# Fitting a helical minibinder to an adenylate cyclase

How can a small helical protein cover a greasy patch while accommodating the polar groups around it? This site on adenylate cyclase from Lishizhenia poses that problem: aromatic and aliphatic side chains on its strands lie between a polar loop and a helix bearing acids. The structures here, and every effect on binding, are computed predictions rather than measurements.

Target sequence: MGKEIERKFLVDKAKWETFKKDLKAEKVQMIQAYIGRTALQTSPVRIKSKAGKESAYFTIKGNTKGITRSEFEYEIPVADAKAMIAEFCSKHIDKVRFTFDFQGTTWEVDEFTSPKAGLILAEVELKTENEEVEYPDFITQDVSTDPQYFNVNML

Starting binder, 63 residues: MTEKQRKLAARMKARVRKEVRKRGLNKNALIPLNILVEIFVENNFSEEDIRKLMKFFFKIVKR

Predicted structure:
Amino acid sequence: MGKEIERKFLVDKAKWETFKKDLKAEKVQMIQAYIGRTALQTSPVRIKSKAGKESAYFTIKGNTKGITRSEFEYEIPVADAKAMIAEFCSKHIDKVRFTFDFQGTTWEVDEFTSPKAGLILAEVELKTENEEVEYPDFITQDVSTDPQYFNVNML
Amino acid sequence: MTEKQRKLAARMKARVRKEVRKRGLNKNALIPLNILVEIFVENNFSEEDIRKLMKFFFKIVKR
Repeated sequence: MGKEIERKFLVDKAKWETFKKDLKAEKVQMIQAYIGRTALQTSPVRIKSKAGKESAYFTIKGNTKGITRSEFEYEIPVADAKAMIAEFCSKHIDKVRFTFDFQGTTWEVDEFTSPKAGLILAEVELKTENEEVEYPDFITQDVSTDPQYFNVNML
Repeated sequence: MTEKQRKLAARMKARVRKEVRKRGLNKNALIPLNILVEIFVENNFSEEDIRKLMKFFFKIVKR
């Protein structure tokens, strides 16, 4: 159980590709689907693949207040995640996530392959809502509260 | 939510409270479990399907 505080950004593709060339990052293939939603709450199921090894998670995200929302995340068997997606989800997101440290903060850059092929979004997880962080040069517009860039709304 | 959905949500939340007590789970587990009930009801899952899904989640929130 915990709180998720994060900012989400659009990305300059050319600057990201340059930054990525020498980047030592964790690279994870992700399938993400939702068993449903309310206006403010979501229940994503995720399957992560790294070097041929799969793991799966079920997350319950509560109401968002600004850039903060309650998050409850549980590791689940991969077979259960696949069954849940097959039985209860009609669509899913495919993306590749790069995770790395930049000047003391953890950044996640998602390259979407479907349904929003070519979209790149960056996220930084914050310790507090007012935390000052250094931004990589590929970061552009803050879209943290723009609903069109919420994963659940891309499906 | 429709009135039918609200009544179903109320019944399922009462069942969740009973199961949390029965299994000795922390009362804080009610928060994520009740969120799930609302999501499943609003998305028109049948009572049978909600019950099946919730059985799974009673096990995983124990952690």

Each trial edits the best design so far, called the reference. Spelled-out residues, including all edits, belong to the binder, while three-letter names belong to the target.

## Helix 2 and the target's loop

Say we change isoleucine 31 to tryptophan, isoleucine 35 to arginine, leucine 36 to isoleucine and arginine 63 to alanine. The first three, in helix 2, touch Phe72, Gln41 and Ile60, and Phe58 and Ile60, respectively, while the terminal arginine hydrogen-bonds to the Glu75 backbone. Gain, loss or no real change?

A predicted loss, with no reliable placement on the target. A charge forced against Ile60 may be costly, but no edit is isolated.

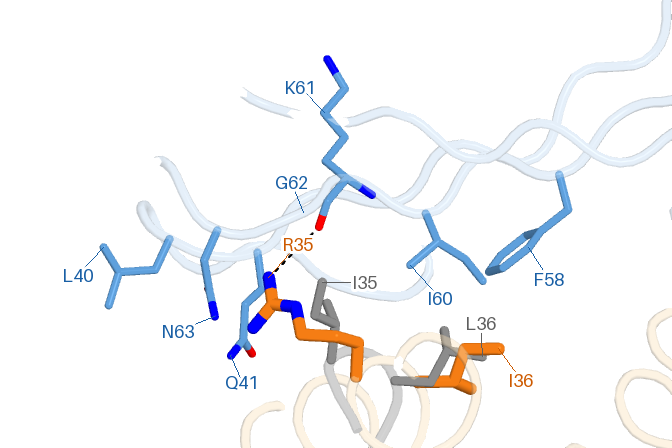
Isoleucine 35 to arginine and leucine 36 to isoleucine near Gln41, Phe58 and Ile60, with old side chains gray, new ones orange and target residues blue. The close-ups each come from a single predicted structure, whose polar contacts are dashed; the description keeps to bonds found in a majority of the models.

Isoleucine 39 fits against Gly36, Arg37, Gln41 and Thr42, and valine 61, in helix 3, meets Tyr74. Is a variant with isoleucine 39 to leucine and valine 61 to proline predicted to bind more strongly?

No, it appears comparable. The leucine keeps only Gln41, the proline has no lasting contact, and positions 42 and 43 let go of the target. These losses leave the unchanged outcome unexplained.

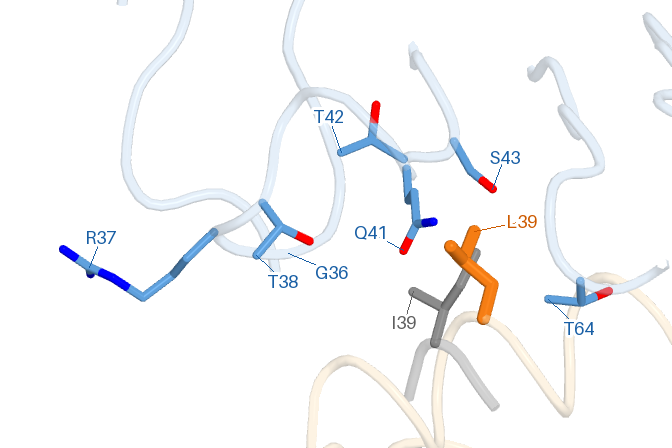
Isoleucine 39 to leucine beside Gly36, Arg37, Gln41 and Thr42.

Phenylalanine 40 rests on Ile35, and glutamate 42 on Thr38. Is changing phenylalanine 40 to leucine and glutamate 42 to valine harmful or helpful?

Helpful, by prediction, and this becomes the reference. The leucine only grazes Ile35, while the valine keeps Thr38. A nonpolar neighbor may suit the threonine's methyl group better than an acid, though either edit could be responsible.

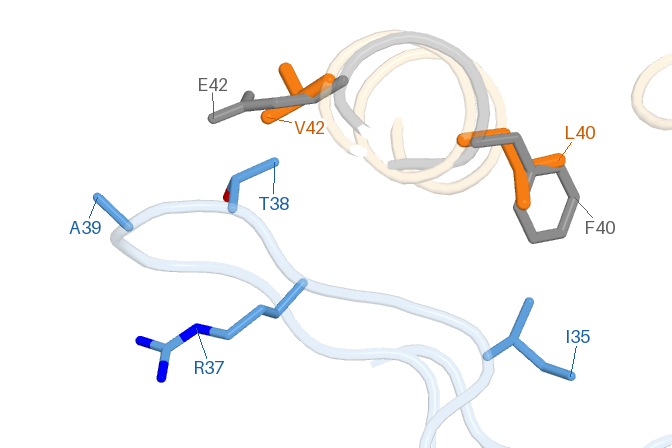
Glutamate 42 to valine and phenylalanine 40 to leucine near Thr38 and Ile35.

Isoleucine 39 now also reaches Thr38, and lysine 52, in helix 3, forms a salt bridge with Glu87. With isoleucine 39 to leucine and lysine 52 to glutamate, does binding match, exceed or fall short of the reference?

It is predicted to fall short. The leucine holds only Thr42, valine 42 leaves Thr38, and the salt bridge disappears. Since leucine 39 was tolerated earlier, placing an acid near Glu87 is the likelier cause.

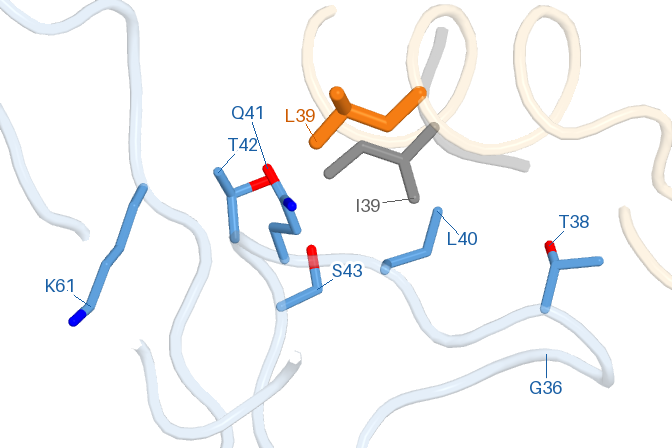
Isoleucine 39 to leucine among Gly36, Thr38, Gln41 and Thr42.

## The face of the strands

Leucine 36 covers Phe58 and Ile60, while isoleucine 60, in helix 3, covers Tyr74 and Ile76. Do leucine 36 to valine and isoleucine 60 to threonine give the target a stronger partner?

No, a weaker one is predicted. The valine keeps both neighbors, but the threonine loses Ile76. Smaller side chains, one of them polar, probably bury this oily surface less well.

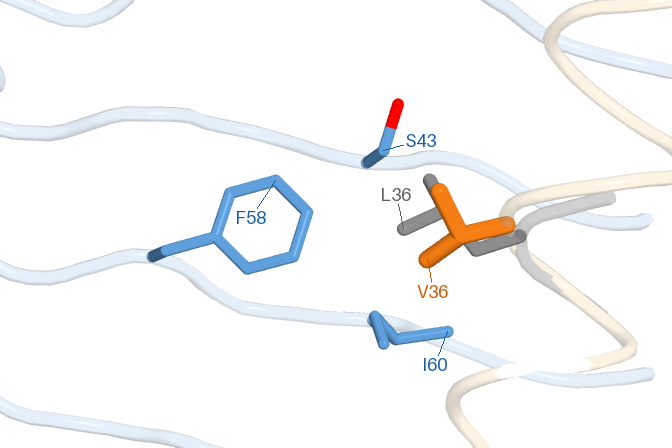
Leucine 36 to valine facing Phe58 and Ile60.

Suppose we combine proline 32 to leucine, leucine 36 to valine, phenylalanine 57 to valine and valine 61 to glutamine. The proline touches Phe72, positions 36 and 57 share Phe58 and Ile60, and positions 57 and 61 share Tyr74. Gain, loss or no real change?

A large predicted loss, and the complex cannot be modelled with confidence. Shrinking two central side chains together plausibly hollows out the interface, although the other edits may contribute.

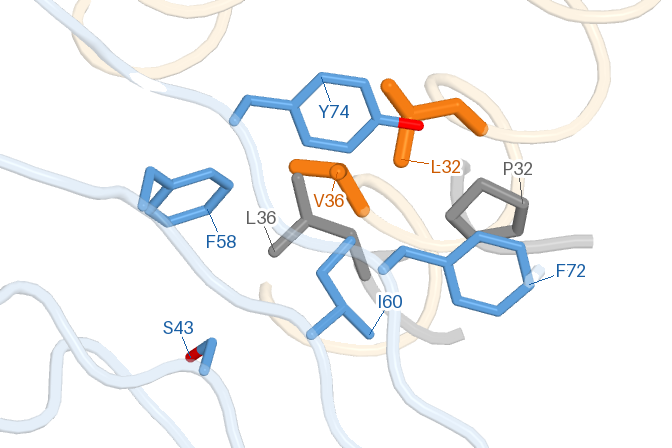
Proline 32 to leucine and leucine 36 to valine near Phe58, Ile60 and Phe72.

Consider valine 42 to leucine, asparagine 43 to glutamine, phenylalanine 57 to tyrosine and isoleucine 60 to leucine. The asparagine touches Gly36 and hydrogen-bonds to the Arg37 backbone, and the others make the contacts already described. Is this variant predicted to bind more strongly?

No, it appears comparable. Both leucines keep their predecessors' partners, and the glutamine preserves the backbone bond. The tyrosine gives up Phe58 but hydrogen-bonds to Tyr74, so these conservative changes may roughly balance.

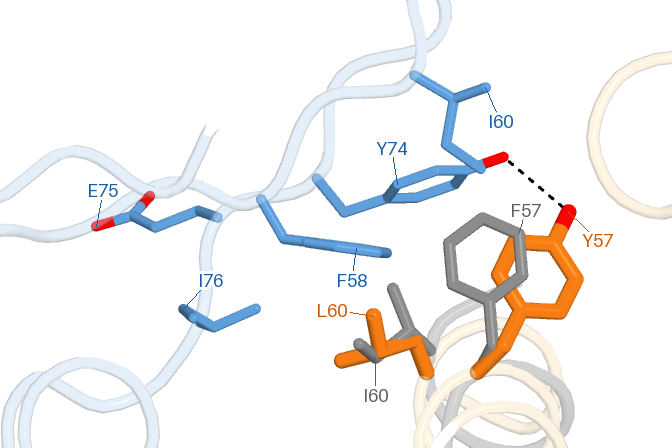
Phenylalanine 57 to tyrosine and isoleucine 60 to leucine near Phe58, Tyr74 and Ile76.

## The target's acidic helix

Isoleucine 31 touches Phe72, and phenylalanine 56, in helix 3, lies against Asp80 and Met84. Are isoleucine 31 to glutamate and phenylalanine 56 to tyrosine harmful or helpful?

Helpful, in the prediction, and both pass into the new reference. The glutamate still meets Phe72. The tyrosine keeps its ring contacts, reaches Ile76 and hydrogen-bonds to Asp80. A hydroxyl that satisfies the nearby acid is an attractive explanation, though it is not tested alone.

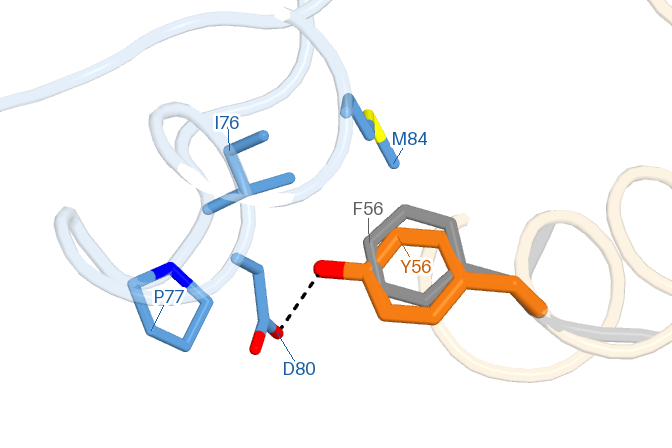
Phenylalanine 56 to tyrosine beside Ile76, Asp80 and Met84.

Aspartate 49 touches Phe88 and sits near the like-charged Glu87, the partner of lysine 52. With aspartate 49 to methionine and lysine 52 to asparagine, does binding match, exceed or fall short of the reference?

It falls short in the model. The methionine keeps Phe88, which the asparagine merely brushes. Lysine 59 gains a salt bridge to Asp80, but helix 2 loses contacts with Gln41 and Arg37. Removing the repulsion apparently fails to make up for these losses and the broken bridge to Glu87.

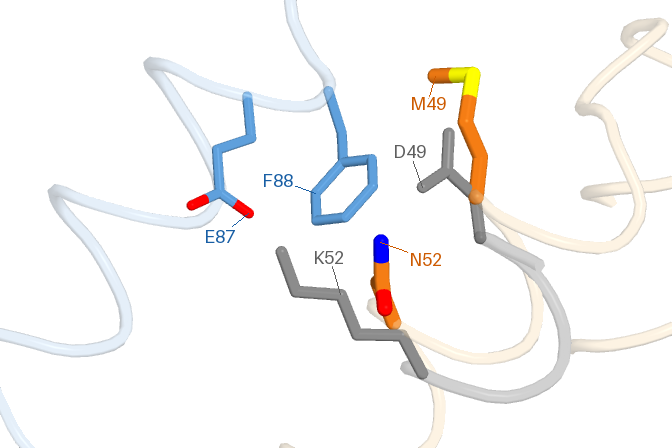
Aspartate 49 to methionine and lysine 52 to asparagine near Glu87 and Phe88.

Arginine 51 has no regular target contact, whereas tyrosine 56 engages Ile76, Asp80 and Met84. Would arginine 51 to aspartate and tyrosine 56 to lysine make a stronger partner?

No, a weaker one is expected. The aspartate stays clear of the target, and the lysine hardly reaches Asp80. An opposite charge seems a poor substitute for the ring's packing.

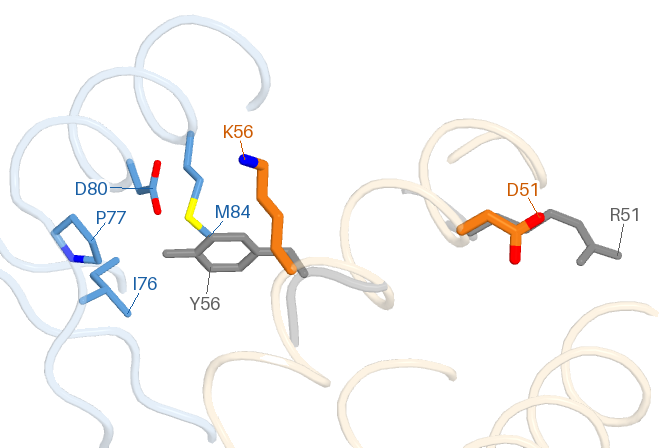
Tyrosine 56 to lysine and arginine 51 to aspartate, with Ile76, Asp80 and Met84.

## Around and within the contact surface

Say we change asparagine 26 to serine, in a loop, and phenylalanine 58 to leucine, in helix 3. Neither original keeps contact with the target. Gain, loss or no real change?

No real change is predicted. The replacements also stay off the target, which probably explains the tolerance.

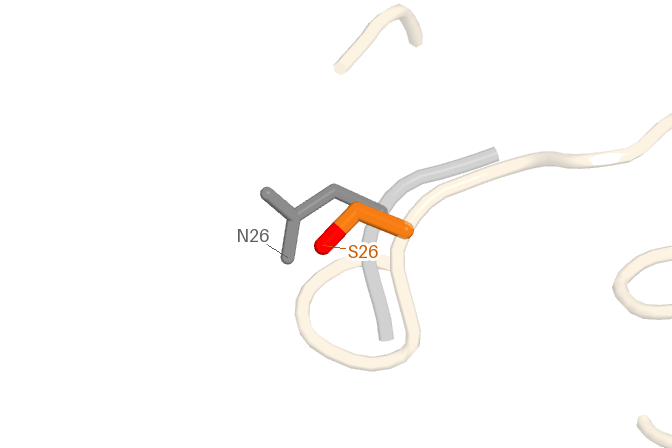
Asparagine 26 to serine, with no target residue close enough to draw.

Isoleucine 35 spans Gln41 and Ile60, and glutamate 38 hydrogen-bonds to Gln41. Are isoleucine 35 to valine and glutamate 38 to methionine predicted to strengthen binding?

No, it appears weaker. The valine retains both partners with less bulk, while the methionine only skims Thr38 and Gln41. The missing hydrogen bond, thinner packing or both could be responsible.

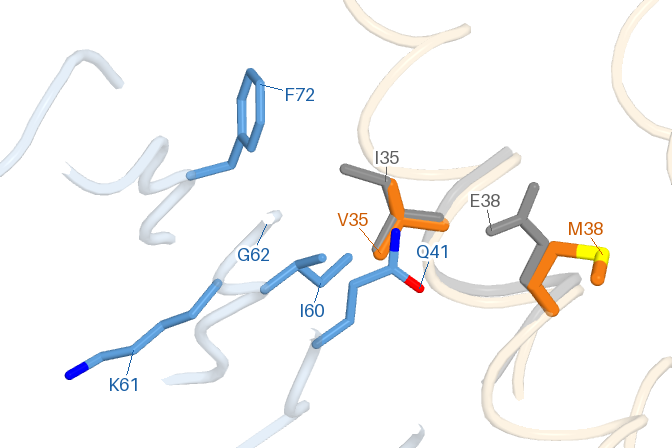
Isoleucine 35 to valine and glutamate 38 to methionine near Gln41 and Ile60.

Leucine 8, in helix 1, is off the interface, and isoleucine 60 rests on Tyr74 and Ile76. Are leucine 8 to isoleucine and isoleucine 60 to leucine harmful or helpful?

Neither, by prediction. Position 8 stays uninvolved, and leucine 60 covers the same pair, presumably equally well. Glutamate 31 gains a hydrogen bond to Ser70 and isoleucine 39 reaches Ser43, without evident benefit.

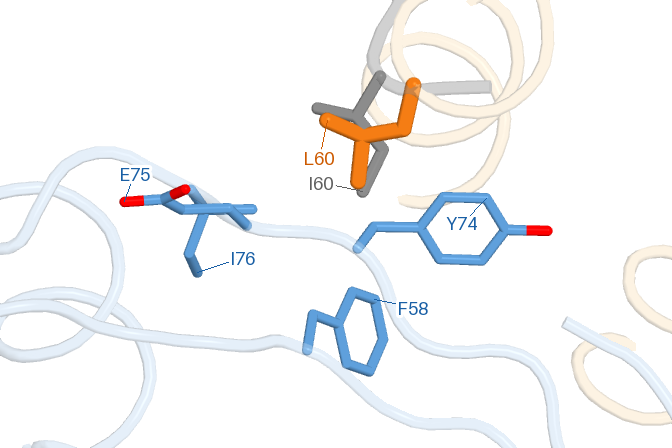
Isoleucine 60 to leucine against Tyr74 and Ile76.

Take glutamate 38 to isoleucine, lysine 52 to arginine, tyrosine 56 to isoleucine and arginine 63 to isoleucine. The first three bond with Gln41, Glu87 and Asp80, respectively, and arginine 63 currently has no stable contact. Does binding match, exceed or fall short of the reference?

The prediction falls short. Arginine 52 preserves the salt bridge, but position 38 scarcely meets the target, and positions 56 and 63 do not hold it. Losing two hydrogen bonds and the ring's packing likely accounts for this.

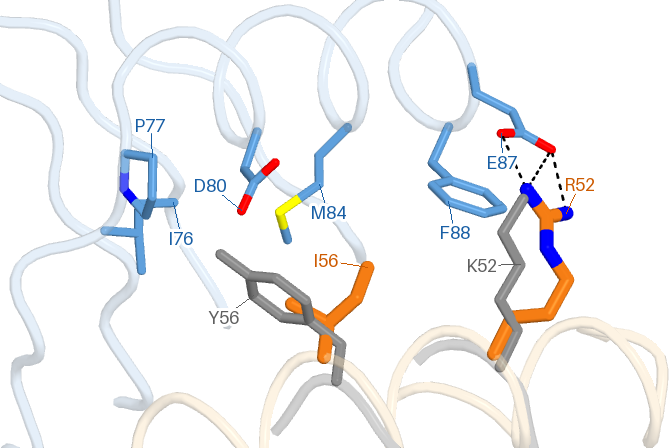
Tyrosine 56 to isoleucine and lysine 52 to arginine near Asp80, Met84 and Glu87.

Isoleucine 35 lies on Gln41 and Ile60, and leucine 40 lightly touches Ile35. Do isoleucine 35 to valine and leucine 40 to phenylalanine make a stronger partner?

No, a weaker one is predicted. The valine keeps its neighbors and the ring regains Ile35, while aspartate 49 moves away from Glu87 and Phe88. Valine 35 features in two setbacks, suggesting it is too small, but restoring the phenylalanine may also cost something.

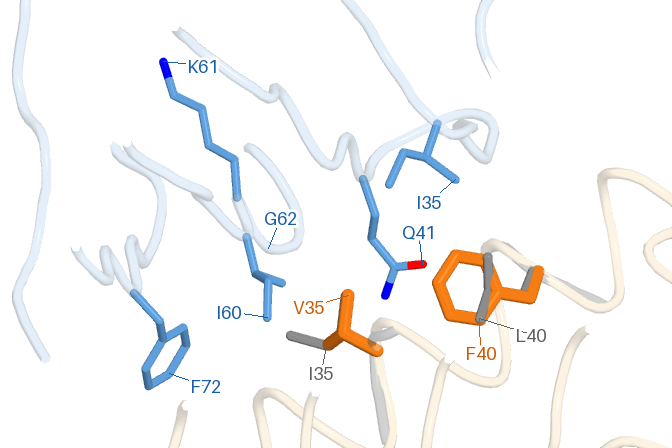
Isoleucine 35 to valine and leucine 40 to phenylalanine near Ile35, Gln41 and Ile60.

Suppose we make alanine 9 to valine, arginine 23 to lysine, asparagine 26 to serine and isoleucine 60 to leucine. Only position 60 touches the target, at Tyr74 and Ile76. Gain, loss or no real change?

A predicted gain, making this the reference. Leucine 60 keeps both partners, and isoleucine 39 adds Ser43. Those features, and serine 26, appeared in neutral trials, so the contacts do not explain the gain. The helix 1 edits might act indirectly.

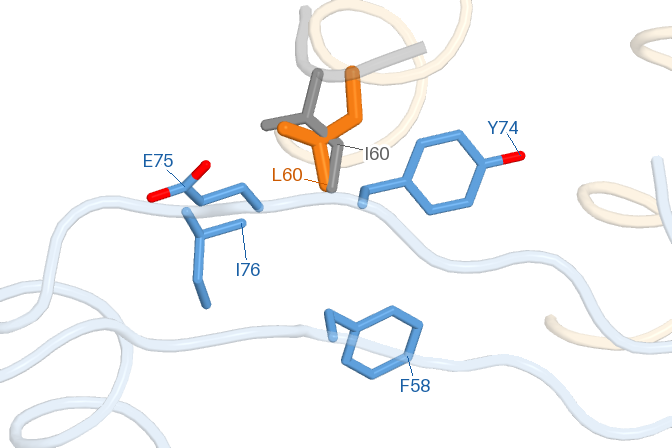
Isoleucine 60 to leucine near Phe58, Tyr74 and Ile76.

## What the target asks of a binder

That last variant is the best overall, with a confidently modelled interface and predicted binding far better than the start. It carries valine 9, lysine 23, serine 26, glutamate 31, leucine 40, valine 42, tyrosine 56 and leucine 60.

Final sequence: MTEKQRKLVARMKARVRKEVRKKGLSKNALEPLNILVEILVVNNFSEEDIRKLMKYFFKLVKR

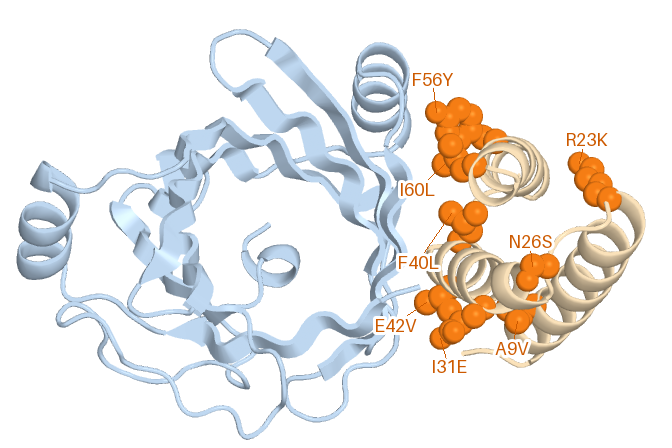
The final complex, with the target pale blue, the binder pale orange and side chains that differ from the start as orange spheres.

The predictions favor substantial nonpolar side chains over the strands: isoleucine 35 and leucine 36 on Ile60 and Phe58, an aromatic ring at 57, and leucine or isoleucine at 60 on Tyr74 and Ile76. Along the loop, they favor isoleucine 39, a nonpolar residue at 42 and an amide at 43 for the Arg37 backbone.

Around this core, they favor matched polar partners: glutamate 38 for Gln41, a positive charge at 52 for Glu87, and tyrosine 56 to cover Met84 while bonding to Asp80. Since edits always came in groups, these preferences are inferences. The changes to avoid appear to be shrinking the core, putting charge into it, removing the ring at 56 and stripping away those polar partners.